# Reading the interface between Prp and a helical minibinder

The surface covered by this binder is a mostly helical face of Prp, the ribosomal processing cysteine protease of Bacillota, with loops along its edges. The binder, a 78-residue miniprotein, lays its first and third helices against that face. All structures and binding effects described here are computed predictions, and none has been measured.

Target sequence: MVSILIKRDLSGLLCGFTCSGHADYSDKGFDIVCSGISALTQTTLLALNQLVDLELQVEAEPKTGFLDCKWSPDDPLKQAQADLLVGAMRLGLSEIQKLYPKNLKLLEVEV

Starting binder sequence: QDVEILRIIFANAKFMLDNIDFEDDDDDKEVKKELEEVQKLLNKEDISEEDAKEILRLLQQALTKMIKLAFKQKEESQ

Computed backbone of the complex, before any changes:
């Protein structure tokens, strides 16, 4: 199962997301569910970096399927753009969770 | 096999390619070719397990290249 945590600060502002674990959909070396989750999270990270120009802190550990992306919400325009992009990521991940409910858990948390 | 997830991934990757201004023309040409091949495979009436594996390989490769290009461009802009 992959766990995705969408993180908000105490003011309710999005400040990051964390992806951890493996989907365990296929043992044959090709896991389409795990790959789909990676694709949506990686393209969101790309968009936050290139379209929003956020200062991202990124950590990754491929062996464990770990990806952590975080930022400080300090520019209201950039934050509104990040809200939209992360919102689009959530919709896509929600569709994957509906199709594969045993392989993806999507949560929102305060940090 | 479930190709719906592959269509979701492709739509996301295509959006990123179409909306990010990559400074390195040669590297984004490779990504464009990869996504064109994915589109051709997704347009088949019957998508085999081998087709699905190739689609996924191309999508992962294209996304990885776009992320690398994006981080390289940001470093050079400092």
């Amino acid at each position: 199962m992959v766990s995705i945590l969408i993180k908000r600060d105490l003011s309710g502002l999005l400040c990051g997301f964390t992806c951890s674990g493996h989907a365990d959909y296929s043992d044959k070396g090709f896991d389409i569910v795990c790959s789909g989750i990676s694709a949506l999270t990686q393209t969101t990270l790309l968009a936050l970096n290139q379209l929003v120009d956020l200062e991202l802190q990124v950590e990754a550990e491929p062996k464990t399927g770990f990806l952590d992306c975080k930022w400080s919400p300090d520019d209201p325009l950039k934050q509104a753009q990040a809200d939209l992009l992360v919102g689009a990521m959530r919709l896509g991940l929600s569709e994957i969770q509906k199709l594969y409910p045993k392989n993806l858990k999507l949560l929102e948390v305060e940090v | 096999q479930d190709v719906e997830i592959l269509r979701i991934i492709f739509a996301n990757a295509k959006f990123m390619l179409d909306n990010i201004d990559f400074e390195d023309d040669d590297d984004d040409k490779e990504v464009k070719k990869e996504l064109e091949e994915v589109q051709k495979l997704l347009n088949k009436e019957d998508i085999s397990e081998e087709d699905a594996k190739e689609i996924l390989r191309l999508l992962q490769q294209a996304l990885t290249k776009m992320i690398k290009l994006a981080f390289k461009q940001k470093e050079e802009s400092q």

Each step makes substitutions in the binder and is compared with the current lead, the best design up to that point.

## Helix 3 and its neighbors in helix 1

Q: In step 1, how does p.Met16Ala/p.Gln60Asn/p.Ala70Gly compare with the starting design?

A: It comes out ahead in the prediction and becomes the current lead. Binder Met16 lay against target Thr43, Leu46 and Ala47, whereas alanine only grazes Leu46. Asn60, like the glutamine before it, hardly reaches target Ser35. Gly70 gives up alanine's packing on target Leu46 and Gln50 but keeps the backbone hydrogen bond to Gln50. Elsewhere, binder Ile9 gains target Ser35, Phe15 gains target Leu51, and Lys74 hydrogen-bonds to the backbone of target Asn49. Smaller side chains may let the helices settle closer, though this step cannot separate their effects.

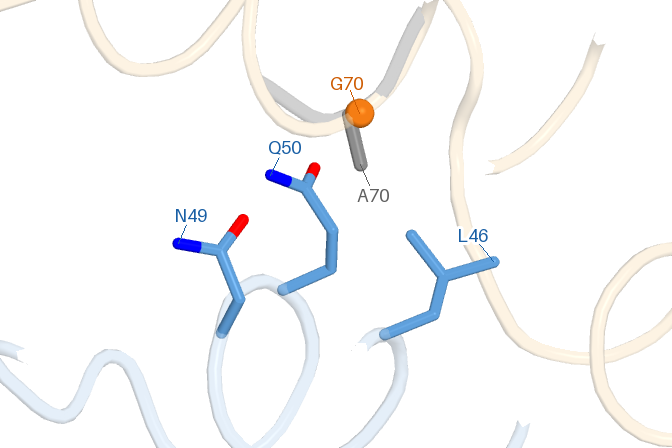
The p.Ala70Gly site, with the old side chain in gray, the new residue in orange, and target Leu46, Asn49 and Gln50 in blue. Throughout, dashed lines are the polar contacts of just the one model drawn; the discussion ignores those that don't recur across predictions.

Q: What does p.Ile9Glu/p.Leu56Glu/p.Leu63Glu do in step 2?

A: The variant comes out far behind in the prediction, with no reliable pose. In the current lead, binder Ile9 covers target Ser35, Gly36 and Ala39, Leu56 meets target Ile32 and Ser35, and Leu63 rests on target Ala39. Burying carboxylates on this uncharged, largely nonpolar patch would probably cost them their water with little in return.

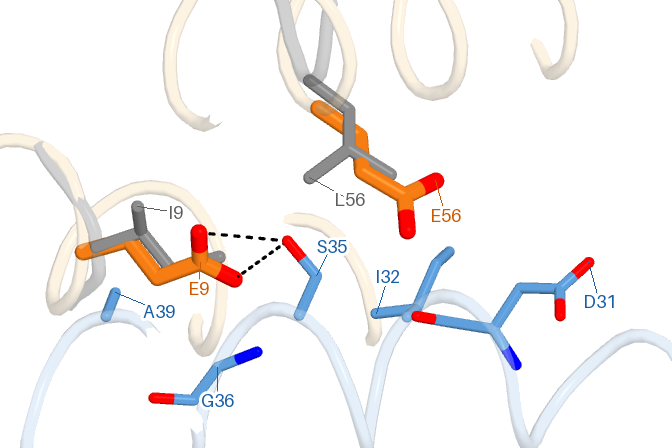
The p.Ile9Glu/p.Leu56Glu substitutions beside target Ile32, Ser35, Gly36 and Ala39.

Q: Step 3 tries p.Ile67Ala alone. How does it fare?

A: It falls behind in the prediction, and its placement becomes uncertain. Binder Ile67, in helix 3, packs against target Gln42 and Leu46. Alanine is likely too short to fill that space, and here the loss belongs to a single position.

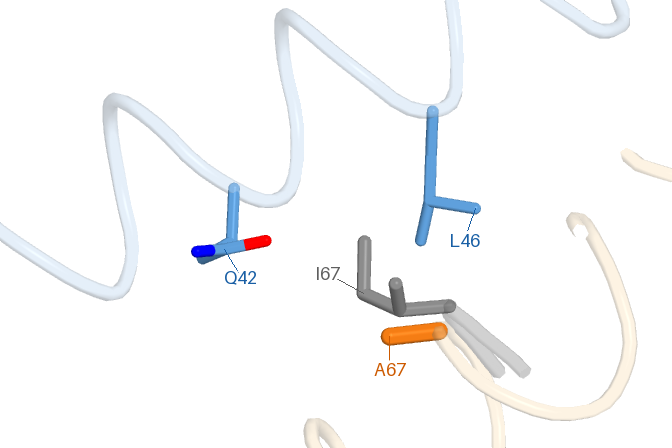
The p.Ile67Ala substitution with target Gln42 and Leu46.

Q: Where does p.Asn60Asp stand in step 4?

A: The prediction puts it ahead, so Asp60 is carried into the current lead. Both asparagine and aspartate only brush target Ser35, and binder Asn12 loses its contact with target Leu40. The substitution adds a negative charge with little change of shape, but the contacts do not explain the gain.

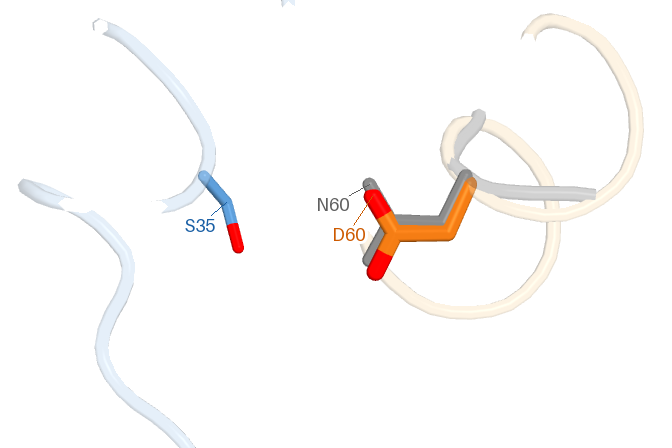
The p.Asn60Asp substitution near target Ser35.

## The faces around target Ile32 and Leu46

Q: What follows from p.Ile20Val/p.Leu56Tyr/p.Leu63Arg in step 5?

A: This design lands far behind in the prediction and cannot be placed with confidence. Binder Ile20, in the loop after helix 1, packs on target Leu46, Gln50 and Leu51, and valine has less reach. Tyrosine adds bulk where Leu56 fits against target Phe30, Ile32 and Ser35, while arginine brings a long, charged side chain to target Ala39. Any of these could contribute.

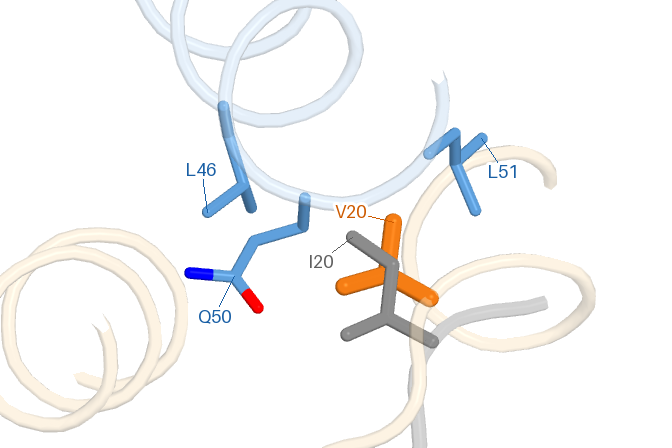
The p.Ile20Val substitution with target Leu46, Gln50 and Leu51.

Q: How does p.Asp2Tyr/p.Ala52Val/p.Leu56Ser perform in step 6?

A: It comes out far behind in the prediction, without a dependable pose. Binder Asp2, just before helix 1, hydrogen-bonds to target Tyr25 and Tyr100 and touches Ile32, an arrangement tyrosine is unlikely to copy. Serine removes most of the nonpolar surface of binder Leu56. Binder Ala52 only skims target Phe30, so the other substitutions are likelier causes.

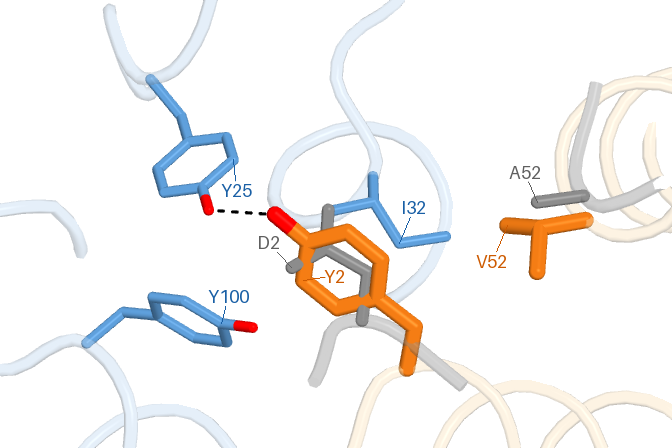
The p.Asp2Tyr/p.Ala52Val substitutions, shown with target Tyr25, Ile32 and Tyr100.

Q: Step 7 combines p.Ile8Tyr/p.Leu56Tyr/p.Ile67Thr. What is the result?

A: The prediction leaves it far behind and yields no trustworthy pose. Binder Ile8 packs on target Leu40, and aromatic rings there and at position 56 may crowd the interface. Threonine keeps the branching of binder Ile67 but offers target Leu46 a smaller, more polar partner, which would fit the loss seen with alanine.

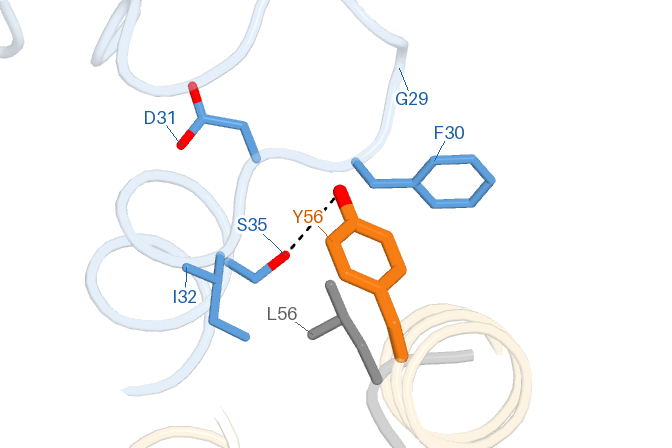
The p.Leu56Tyr substitution near target Phe30, Ile32 and Ser35.

Q: What happens with p.Leu56Ala/p.Leu63Lys/p.Phe71Trp in step 8?

A: It trails far behind in the prediction, and its pose is unresolved. Alanine shortens binder position 56, lysine puts charge by target Ala39, and tryptophan enlarges the ring that binder Phe71 lays on target Leu45 and Asn49. Charges of both signs at position 63 have now accompanied large losses, though always alongside a change at 56.

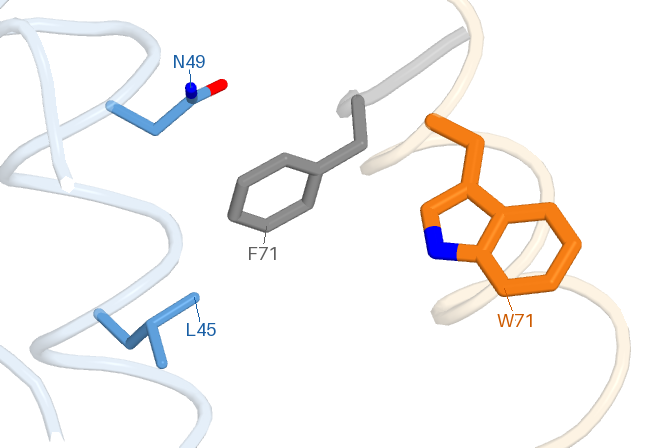
The p.Phe71Trp variant laid onto the earlier design's pose, with target Leu45 and Asn49.

## The binder's N-terminus and helix 2

Q: In step 9, how does p.Gln1Arg/p.Ile5Leu/p.Phe71Gly compare?

A: It comes out far behind in the prediction, with no credible placement. Binder Gln1 scarcely meets target Tyr100, but Ile5 nestles among target Ile32, Val33, Gly36, Ile96 and Tyr100, where leucine's different branching may matter. Glycine also removes the ring of binder Phe71 from target Leu45, so the blame cannot be assigned.

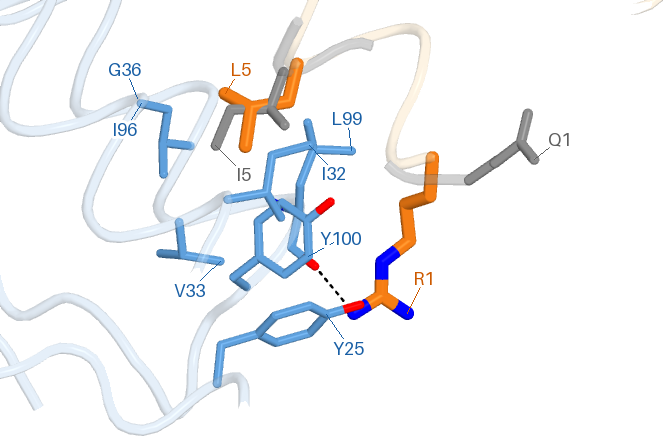
The p.Gln1Arg/p.Ile5Leu substitutions with target Ile32, Val33, Gly36, Ile96 and Tyr100.

Q: What is the effect of p.Gln39Glu in step 10?

A: It comes out about level in the prediction and is not kept. Binder position 39 lies in helix 2 and has no lasting contact with the target as either residue, which probably explains the tolerance. Binder Asn12 regains target Leu40 and binder Gln73 meets target Gln50, without evident benefit.

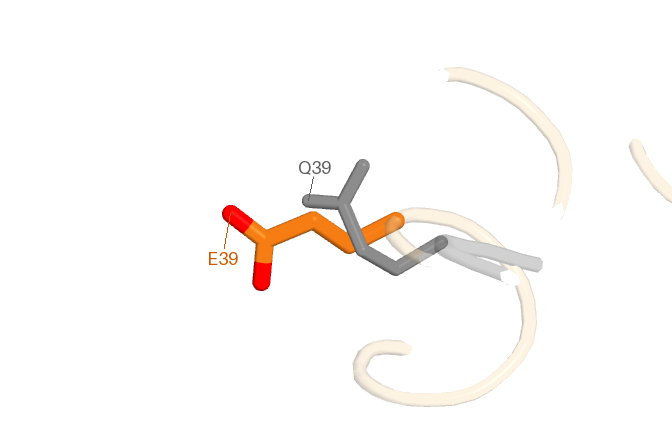
The p.Gln39Glu substitution, with no target residue close enough to be drawn.

Q: How does step 11, p.Ile5Thr/p.Ala13Thr/p.Leu56Phe, turn out?

A: The design drops far behind in the prediction and has no convincing pose. Threonine brings a hydroxyl into the nonpolar surroundings of binder Ile5, and adds bulk where binder Ala13 just reaches target Thr43. Phenylalanine keeps position 56 hydrophobic but changes its shape. Leucine may fit best there, although none of these replacements is tested alone.

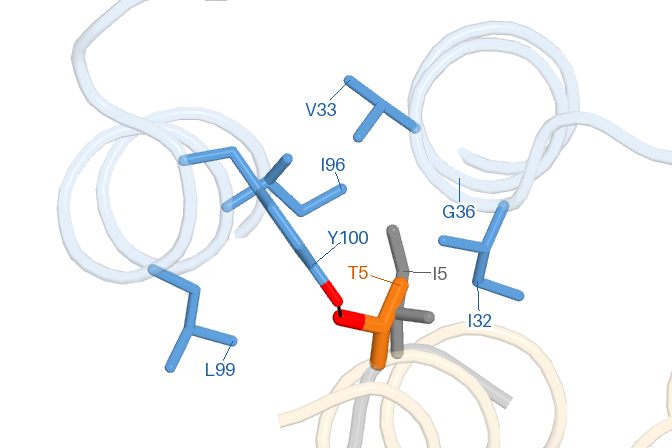
The p.Ile5Thr substitution among target Ile32, Val33, Gly36, Ile96, Leu99 and Tyr100.

## Around target Phe30, Thr43 and Gln50

Q: What does p.Lys53Glu do in step 12?

A: It draws roughly even in the prediction, and the current lead stays. Binder Lys53, in helix 3, leans on target Phe30, while glutamate makes no steady contact. That contact at the edge of the site appears to contribute little.

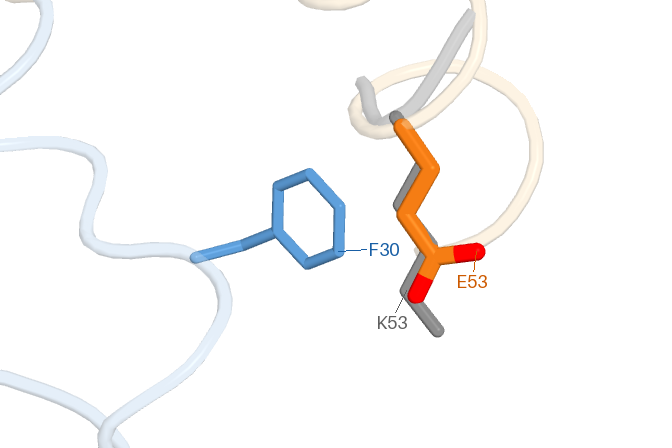
The p.Lys53Glu substitution beside target Phe30.

Q: Step 13 introduces p.Asn12Ala/p.Ala16Val/p.Glu50Asp. Where does it place?

A: It comes out far ahead in the prediction, and all three substitutions enter the current lead. Binder Ala12 still packs on target Thr43 but loses asparagine's hydrogen bond to it. Val16 also packs on Thr43, where Ala16 only grazed target Leu46. Binder position 50 has no steady contact before or after. Binder Phe71 gains target Leu46, while Lys74 loses a hydrogen bond to the backbone of target Leu54. Compact nonpolar groups may suit the methyl group of Thr43 better than an amide does, but no substitution is isolated.

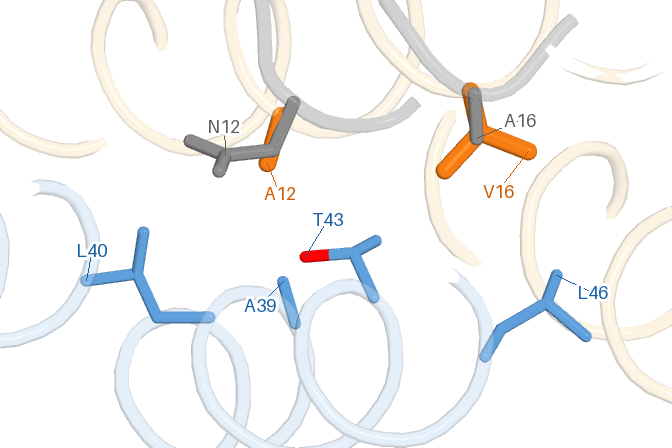
The p.Asn12Ala/p.Ala16Val substitutions with target Ala39, Leu40, Thr43 and Leu46.

Q: What comes of p.Glu4Arg/p.Ala52Gln/p.Gly70Ala in step 14?

A: The prediction sets it far behind. Binder Arg4 keeps glutamate's packing on target Leu99 and adds a salt bridge to target Glu95, while binder position 52 still only skims target Phe30. Ala70 lightly touches target Leu46 and Gln50 but lacks glycine's backbone hydrogen bond. Binder Asn19 gains target Leu51, yet Asp2 loses its bond to target Tyr25, Ile5 loses target Gly36, and Leu56 loses target Ile32. The new salt bridge evidently does not offset what may be a shift of the whole binder.

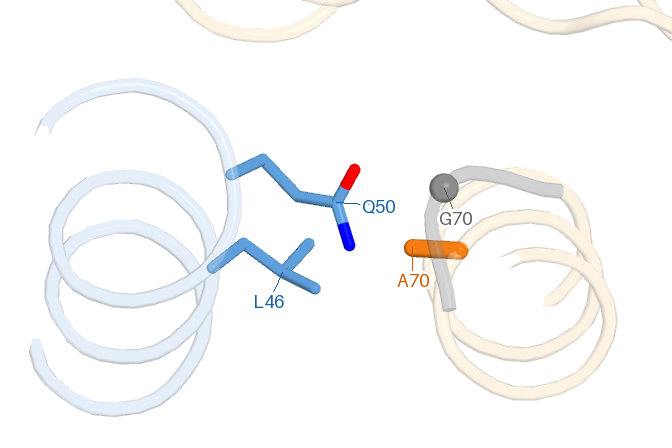
The p.Gly70Ala substitution with target Leu46 and Gln50.

Q: How does p.Asp26Glu/p.Ala52Gln/p.Lys53Glu fare in step 15?

A: It is about level in the prediction and is not adopted. Binder position 26, in helix 2, has no steady target contact either way, and positions 52 and 53 let go of target Phe30. Binder Asn19 picks up target Leu51 as Ile5 loses target Gly36. Since Gln52 is tolerated here, it is an unlikely cause of the loss in step 14.

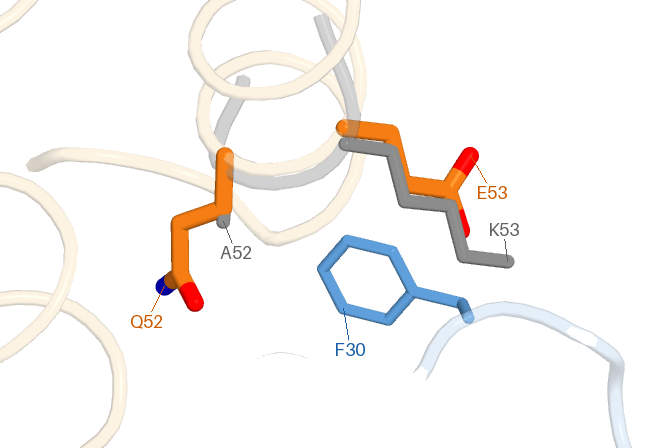
The p.Ala52Gln/p.Lys53Glu substitutions near target Phe30.

Q: Step 16 applies p.Lys53Glu alone to the current lead. What happens?

A: It comes out neither clearly ahead nor behind in the prediction, so lysine remains. As in step 12, binder position 53 loses its contact with target Phe30, and the position seems to accept either charge.

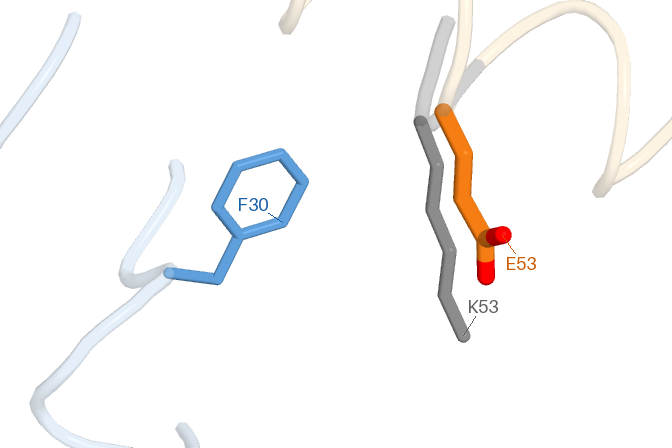
Target Phe30 and the p.Lys53Glu substitution.

Q: What does p.Gly70Ala do on its own in step 17?

A: It comes out far behind in the prediction and is not kept. Binder Ala70 packs on target Gln50 in place of glycine's backbone hydrogen bond. Binder Asp2 loses its bond to target Tyr25, Glu4 leaves target Leu99, and Ile5 trades target Ile32 for Leu99. New contacts from binder Val16 to target Ala47 and binder Leu63 to target Thr43 do not compensate. Alanine does make the Gln50 bond in the starting design, so the likely problem is that its methyl group disturbs the way this later design sits. That could also account for step 14.

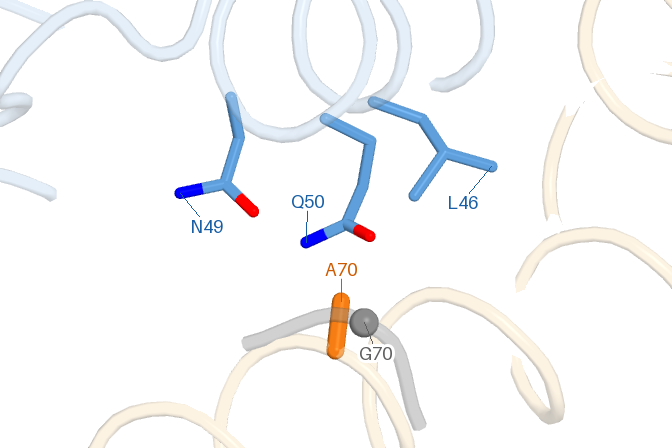
The p.Gly70Ala site, with the old binder laid onto the new pose beside target Leu46, Asn49 and Gln50.

## The whole interface

The best design is the one from step 13. It differs from the start by p.Asn12Ala/p.Met16Val/p.Glu50Asp/p.Gln60Asp/p.Ala70Gly and comes out far ahead of it in the prediction, with a confidently modelled interface.

Final binder sequence: QDVEILRIIFAAAKFVLDNIDFEDDDDDKEVKKELEEVQKLLNKEDISEDDAKEILRLLDQALTKMIKLGFKQKEESQ

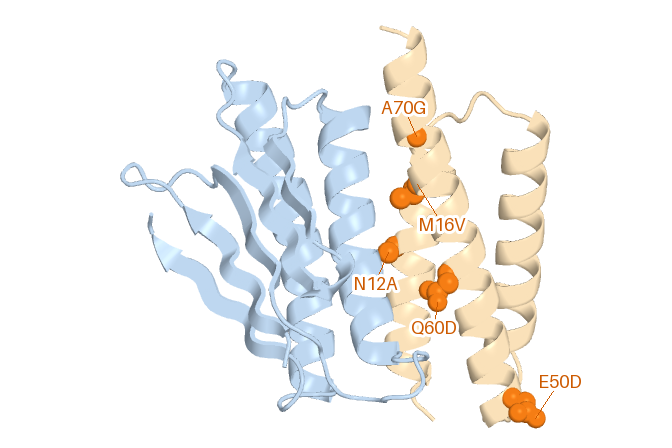
The whole final complex, with the target in pale blue, the binder in pale orange, and side chains that differ from the start as orange spheres.

The predictions favor aliphatic side chains along the nonpolar stretch from target Ile32 to Leu51. Binder Ile5, Ile8, Ile9, Leu56 and Leu63 cover target Ile32, Gly36, Ala39 and Leu40, with compact Ala12 and Val16 over target Thr43. Binder Phe15, Ile20, Ile67 and Phe71 cover the patch around target Leu46 and Leu51. At the ends, binder Asp2 hydrogen-bonds to target Tyr25 and Tyr100, and binder Lys74 pairs with target Asp53.

Single substitutions give the firmest guidance: the predictions favor isoleucine over alanine at binder position 67, glycine over alanine at 70, and aspartate over asparagine at 60, while 39 and 53 tolerate glutamate. Evidence for the other positions comes from combined substitutions or modelled contacts alone. On that evidence, the predictions favor keeping charge away from binder positions 9, 56 and 63, leaving the shapes of Ile5 and Leu56 unchanged, and avoiding added bulk where the backbone approaches target Gln50.